# A nanobody against a helical DUF2280 surface

A helical surface that mixes nonpolar patches with acidic and basic side chains poses a chemical problem. A binder has to cover the greasy parts without stranding nearby charges away from water. Here the target is a DUF2280 domain-containing protein from Sphingomonadaceae, and the binder is a nanobody with three variable loops, CDR1 to CDR3. All structures and binding outcomes below are computed estimates, and none has been measured.

Target sequence: MAELSNDAKLAIVQGLARFSTPAEVVVMVKDEFGIETTVQQVRTYNPDHPKFEAGEKWRTIFQAVRKAYLEDISAIPIASQAFRLNALQKNYD

Starting nanobody: QVQLQESGGGLVQPGGSLRLSCAASGLTSGILFIGWFRQAPGKEREFVAMIYWKDGSTDYADSVKGRFTISRDNGKNTVYLQMDSLKPEDTAVYYCAALARKAGSSNPFVFSLSWGQGTQVTVSS

Computed backbone of the complex, before any changes:
């Protein structure tokens, strides 16, 4: 069985850092890479999940993407407040 | 395509200093960070330091805090790692890494990760 490519791992980490659900990430990985994954496998890339095991370099990348995402959406005018709430609500788990 | 070129590695005695440079080319529209990772023989690649491009803030691994300083050149996509008080445990191949917005992506929050070829740092008496 082939290990996930570094590009696929990065896509998983970025999706989770931007508050995509694990189920949404499974779909995105299939669409982009033709690779079947599971919600359980995807969760191992989330540093906030008890099953995190992807490694410290992926934790660092996750935290950097999340920081950038939160800063970008917080800088948008009041009309974007609904966008920020929708994004947070969509990824609430 | 982002390309990263490291320089400045070498052999140094314990307690010595080295300065690494990383020049980024192939300009993209949005660099999130440029930073340094290292890999000693038989070990996993580990985080050393990074500098966020937007606000200039920095982050360091606990093992290098107070000894290493990351900085960047104003007006160029070049990052430096000043390594002081070097220890034998710092011996590793040091890799520059950049996380930047993926070219051609419709989602502005999609990033790509690029690595340099690495530069050897050896700390030995």

Numbering runs sequentially along each chain and follows no antibody scheme. Every substitution is made in the binder, and each trial is compared with the incumbent, the best design up to that point.

## Loop contacts around Lys67, Asp72 and Gln14

Trial 1. Tyr52 in CDR2 rests against the target's Ala64 and Lys67. Is Y52H likely to make the binder stickier?

Result: No, predicted binding is about unchanged. His52 touches the same residues, which suggests that a smaller, more polar ring can cover this patch too.

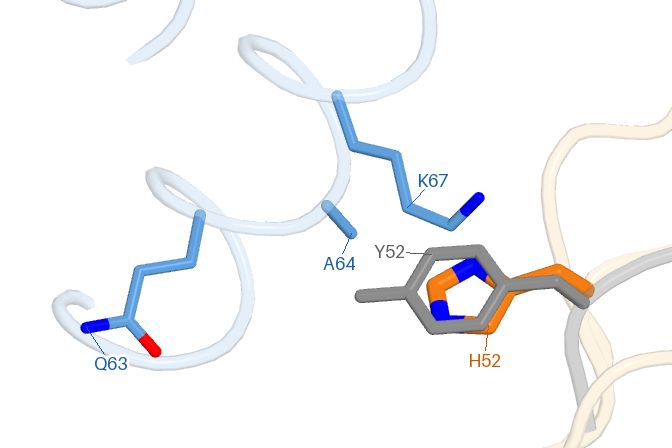
Y52H beside target Gln63, Ala64 and Lys67, with the old side chain gray, the new one orange and target residues blue, as in all the close-ups. Here and below, any dashes link polar atoms that lie close in one sampled model; the text counts only contacts that most of the models share.

Trial 2. Arg101 in CDR3 forms a salt bridge with the target's Asp72. What is the binding outcome of R101S?

Result: No meaningful shift is predicted. Ser101 makes no lasting contact with the target. The bridge may be dispensable because the binder's Lys54 also pairs with Asp72.

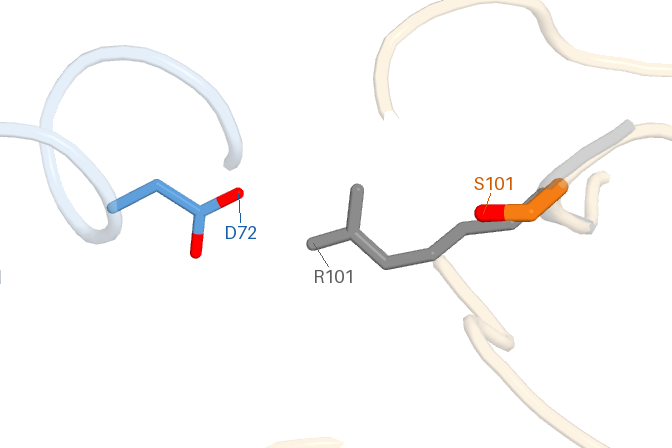
R101S beside target Asp72.

Trial 3. Ser57 in CDR2 grazes the target's Lys67. Phe111 in CDR3 lies against target Gln14 and Val65, and its backbone hydrogen-bonds to Gln14. How does binding shift, if at all, with S57Q and F111D?

Result: It shifts downward in the prediction, and the variant cannot be placed reliably on the target. Putting a carboxylate where a ring meets Val65 is plausibly costly, though Gln57 may share the blame.

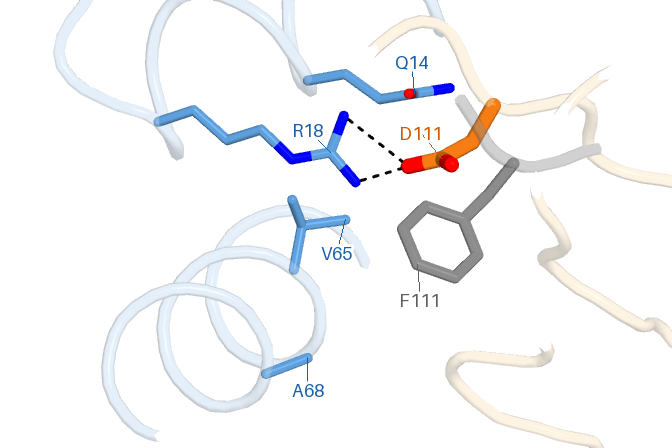
F111D among target Gln14, Arg18, Val65 and Ala68.

Trial 4. Asp55 in CDR2 forms a salt bridge with the target's Lys67 but sits close to the like charge of target Glu71. If D55H were built, would it beat the incumbent?

Result: Probably not; they are predicted to be even. The pose shifts, and His55 leans on Glu71 and hydrogen-bonds to its backbone. The binder's Tyr52 reaches Ala68, its Ser57 bonds to Glu71, and its Asp59 pairs with Lys67. Meanwhile, binder Leu32 leaves Ala64, Phe37 leaves Lys57, and Phe111 loses its bond to Gln14. Gains and losses seem to cancel.

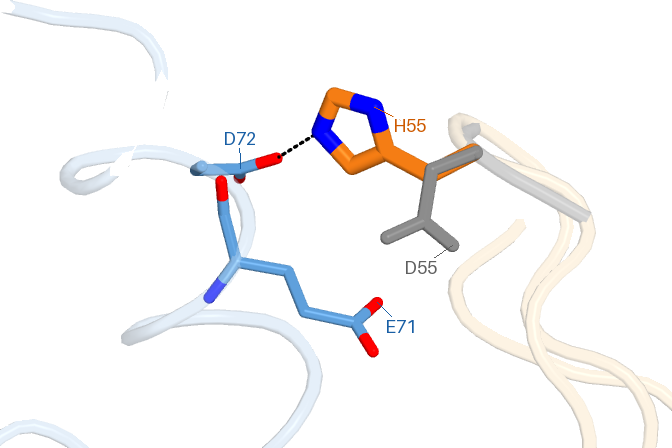
D55H beside target Glu71 and Asp72, with the old binder laid onto the new pose.

## CDR3 near Leu10 and Gln14, CDR2 near Ala64

Trial 5. Phe111 contacts the target's Gln14 and Val65. Does F111L strengthen binding?

Result: Yes, it strengthens predicted binding, and the variant becomes the incumbent. Leu111 keeps the backbone hydrogen bond to Gln14 and nestles against Gln14 and target Leu10. The backbone of binder Phe109 now also bonds to Gln14, although binder Leu32 loses Ala64. A smaller, still nonpolar side chain may let the loop settle more closely.

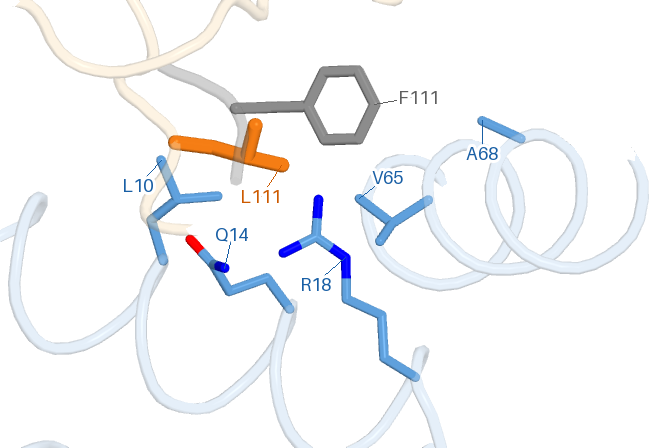
F111L among target Leu10, Gln14, Arg18, Val65 and Ala68.

Trial 6. Leu113 in CDR3 brushes the target's Leu10, Trp58 and Ile61. Is L113Y likely to make the binder stickier?

Result: No, it is predicted to be far less sticky, and no dependable binding arrangement emerges. Light contact need not mean spare room, and this nonpolar spot may suit neither tyrosine's bulk nor its hydroxyl.

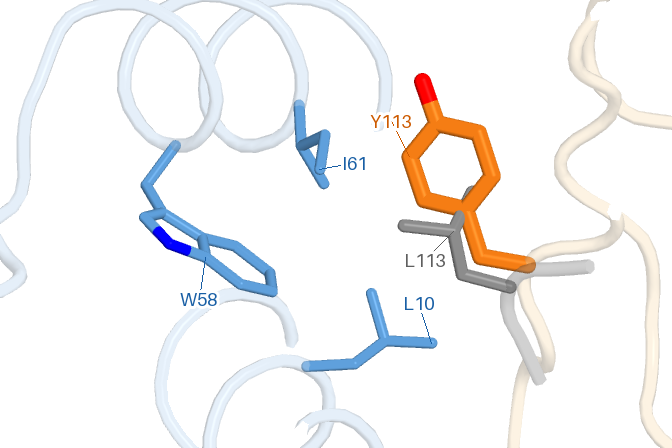
L113Y beside target Leu10, Trp58 and Ile61.

Trial 7. Tyr52 still lies on the target's Ala64 and Lys67. What is the binding outcome of Y52F?

Result: No meaningful shift is expected. Phe52 keeps both contacts, so the hydroxyl appears to add little. Together with the histidine result, this points to the flat ring as the useful feature.

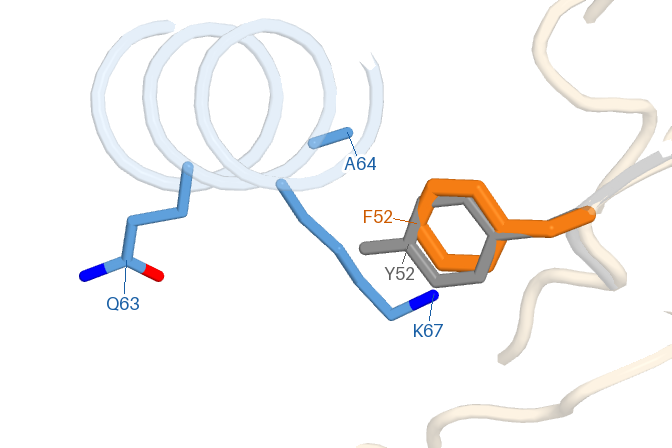
Y52F beside target Gln63, Ala64 and Lys67.

Trial 8. Val110 in CDR3 sits against the target's Glu32. Leu111 contacts target Leu10 and Gln14, with a backbone bond to the latter. How does binding shift with V110Y and L111W?

Result: Predicted binding shifts sharply downward. Tyr110 only skims Gln14 and Met28. Trp111 keeps the backbone bond and touches Gln14, Arg18 and Val65, but not Leu10. The binder's Phe109 loses its bond to Gln14, and its Phe37 leaves Lys57. Adjacent large rings may crowd the loop, but their separate effects are unknown.

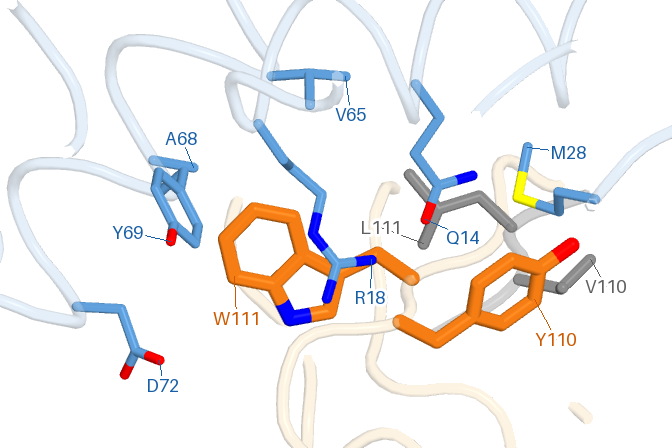
L111W and V110Y among target Gln14, Arg18, Met28, Val65, Ala68, Tyr69 and Asp72.

Trial 9. Tyr52 covers the target's Ala64 and Lys67, while Ser112 in CDR3 lightly meets target Leu10. Would a variant with Y52V and S112L beat the incumbent?

Result: Probably not; it is predicted to fall far short, and its placement on the target is uncertain. Valine may cover the patch less well than a ring, leucine may crowd CDR3, or both.

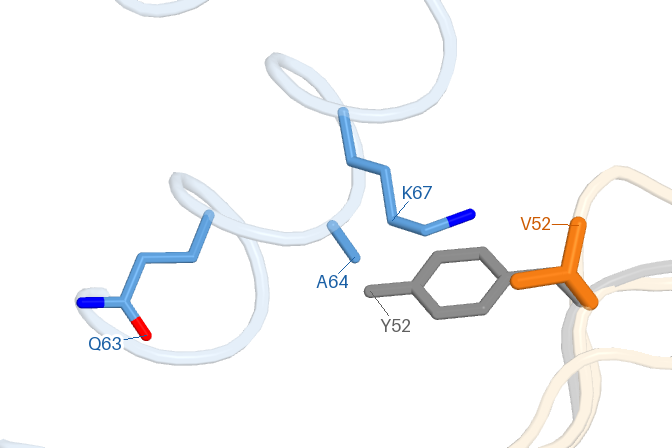
Y52V beside target Gln63, Ala64 and Lys67, with the variant laid onto the earlier design's pose.

Trial 10. In the incumbent, Met50 in CDR2 presses against the target's Ala64. Does M50S strengthen binding?

Result: No, predicted binding gets much weaker. Ser50 has no stable contact with the target. Binder Leu32 loses Val65, and Phe109 settles against Arg18 but loses its bond to Gln14. Alanine is small, so the binder probably needs methionine's nonpolar reach to fill the space beside it.

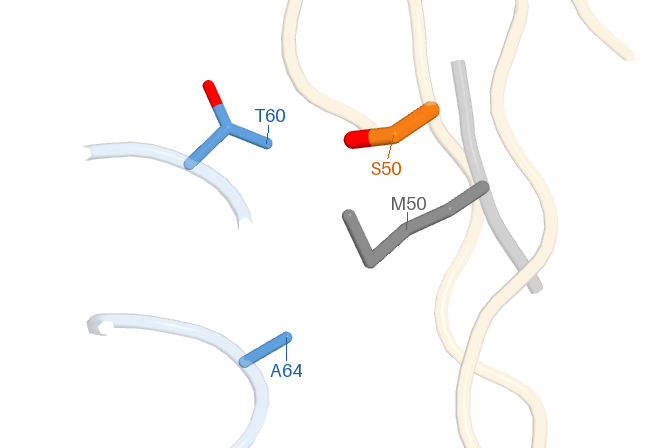
M50S beside target Thr60 and Ala64.

## CDR3 from Glu32 to Ile61

Trial 11. The backbone of Phe109 hydrogen-bonds to the target's Gln14 and Arg18, and Val110 meets target Glu32. Are F109Y and V110G likely to make the binder stickier?

Result: No, binding is likely unchanged. Tyr109 keeps the bond to Arg18 but not the one to Gln14. Gly110 only brushes Gln14, and binder Phe37 loses Thr60. The contacts do not explain why these losses are tolerated.

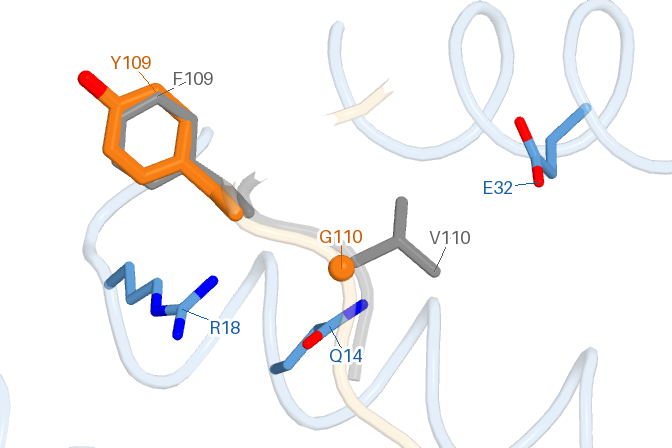
F109Y and V110G beside target Gln14, Arg18 and Glu32.

Trial 12. Leu99 in CDR3 rests on the target's Leu10, and Tyr52 on target Ala64 and Lys67. What is the binding outcome of Y52N with L99F?

Result: A large predicted reduction, with no trustworthy model of the complex. Asparagine removes the ring at 52, and phenylalanine adds bulk beside Leu10. Either could be responsible.

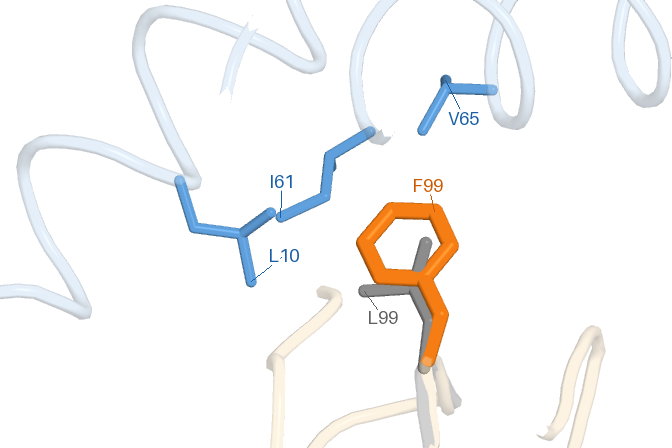
L99F beside target Leu10, Ile61 and Val65, with the variant laid onto the earlier design's pose.

Trial 13. Leu113 sits at the edge of the target's Leu10, Trp58 and Ile61. How does binding shift, if at all, with L113E?

Result: It shifts steeply downward in the prediction, and the variant finds no convincing position on the target. A charge is probably hard to house among these nonpolar neighbors. Since tyrosine also fares badly, the spot seems to favor a nonpolar side chain of moderate size.

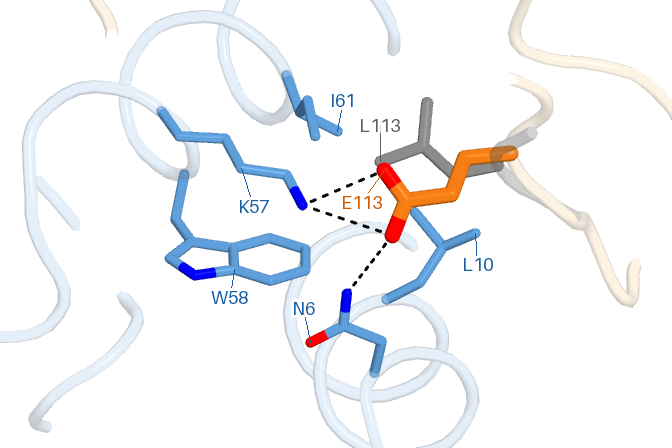
L113E among target Asn6, Leu10, Lys57, Trp58 and Ile61.

Trial 14. Asn107 in CDR3 grazes the target's Met28 and Glu32. Leu111 lies against target Leu10 and Gln14 and bonds to Gln14 through its backbone. Would a variant with N107M and L111K beat the incumbent?

Result: Probably not; it is expected to fall well short, and how it would dock is unclear. Lysine brings a charge to a partly nonpolar site near target Arg18. That echoes the trial with Asp111, but neither trial tests the charge alone.

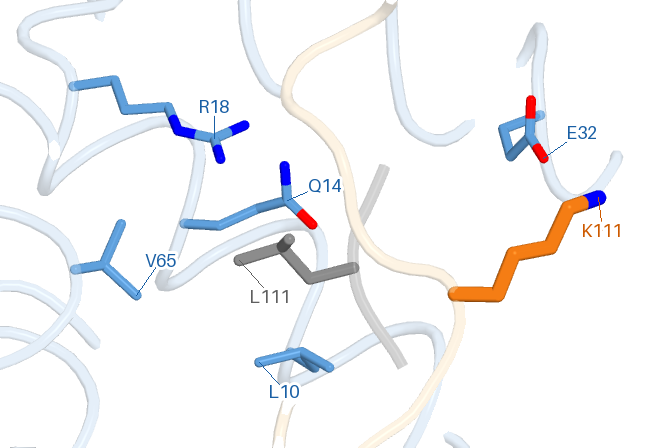
L111K among target Leu10, Gln14, Arg18, Glu32 and Val65, with the variant laid onto the earlier design's pose.

Trial 15. Val110 contacts the target's Glu32. Does V110L strengthen binding?

Result: Yes, predicted binding is much stronger, and this variant takes over as the incumbent, keeping F111L. Leu110 still lies against Glu32, so the contacts alone do not explain the gain. Leucine's extra reach may cover the nonpolar stem of the glutamate more snugly.

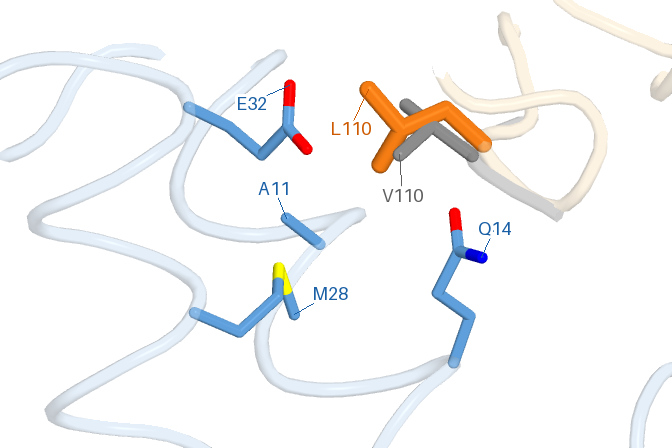
V110L among target Ala11, Gln14, Met28 and Glu32.

## Around Ala68, Glu71 and Glu32

Trial 16. Leu32 in CDR1 rests on the target's Ala68. Asp55 pairs with target Lys67 while lying near Glu71. Are L32V and D55S likely to make the binder stickier?

Result: Yes, likely stickier, and both substitutions join the incumbent. Val32 only skims Ala64 and Ala68, while Ser55 hydrogen-bonds to Glu71. The binder's Ser57 switches its bond from Lys67 to Glu71, its Asp59 pairs with Lys67, and its Tyr52 gains Ala68. Binder Phe37 and Leu111 lose Lys57 and Val65, respectively.

Relieving repulsion from Glu71 may help. However, D55H brings similar contacts without a predicted gain, so neither substitution can take the credit alone.

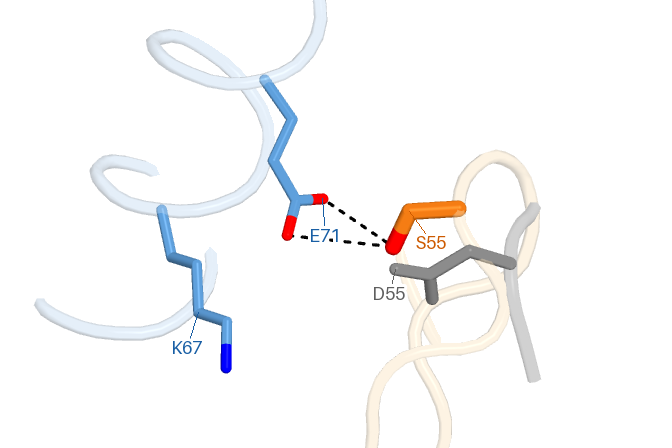
D55S beside target Lys67 and Glu71.

Trial 17. Tyr52 now spans the target's Ala64, Lys67 and Ala68. What is the binding outcome of Y52I?

Result: A predicted reduction. Ile52 touches the same residues, but binder Asp59 loses its salt bridge with Lys67. A flat ring may support the lysine better than a branched chain does, which fits the tolerance of histidine and phenylalanine here.

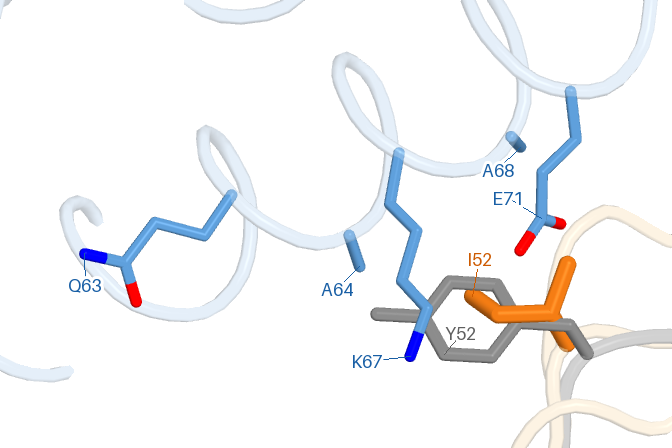
Y52I among target Gln63, Ala64, Lys67, Ala68 and Glu71.

Trial 18. Asn107 now lies against the target's Glu32 and hydrogen-bonds to it. How does binding shift, if at all, with N107S?

Result: It does not shift appreciably in the prediction, so the incumbent keeps Asn107. Ser107 makes only glancing contact with Glu32. The lost bond may be worth little because water can replace it.

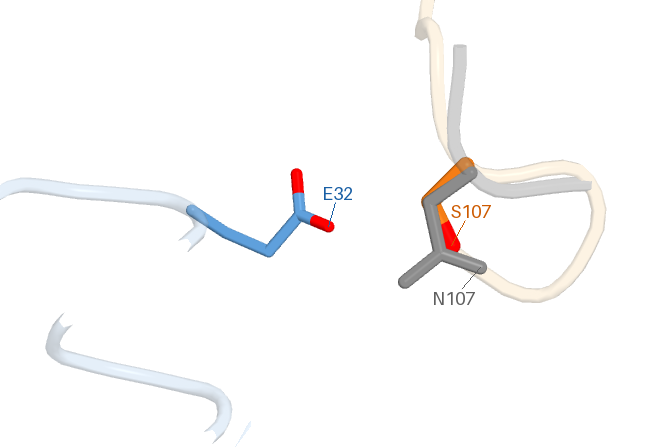
N107S beside target Glu32.

## What this target wants from a binder

The best design carries L32V, D55S, V110L and F111L. It is predicted to bind far better than the starting nanobody, and its interface is modelled with confidence.

Final nanobody: QVQLQESGGGLVQPGGSLRLSCAASGLTSGIVFIGWFRQAPGKEREFVAMIYWKSGSTDYADSVKGRFTISRDNGKNTVYLQMDSLKPEDTAVYYCAALARKAGSSNPFLLSLSWGQGTQVTVSS

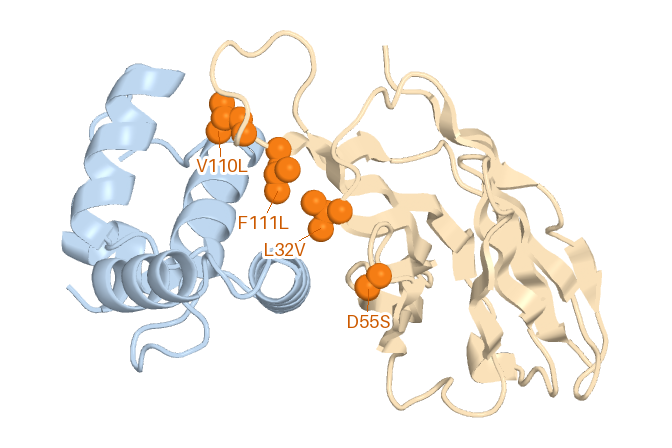
The whole final complex, with the target pale blue, the binder pale orange and side chains that differ from the start shown as orange spheres.

In CDR3, the predictions favor leucine at both 110 and 111, with the first against target Glu32 and the second against Gln14 and Arg18. The backbone at 109 and 111 supplies hydrogen bonds to this part of the target. Leucine is also favored at 113, and Leu99 covers target Leu10.

Along the helix bearing target Ala64, they favor the long nonpolar side chain of Met50 and an aromatic ring at 52. Binder Phe33, Phe37 and Phe47 extend this cover over Ala64 and Thr60, though none is varied here.

At the charged rim, the favored design offers the hydroxyls of Ser55 and Ser57 to target Glu71, with Ser55 tested only alongside Val32. Binder Asp59, Lys54 and Lys102 pair with target Lys67, Asp72 and Asp7, respectively. The polar contacts of Arg101 and Asn107 appear dispensable.

The predictions argue against shrinking Met50 to serine, replacing the ring at 52 with a branched chain, and placing tyrosine or glutamate at 113. On the weaker evidence of paired substitutions, they also disfavor a charge at 111 and large rings at both 110 and 111.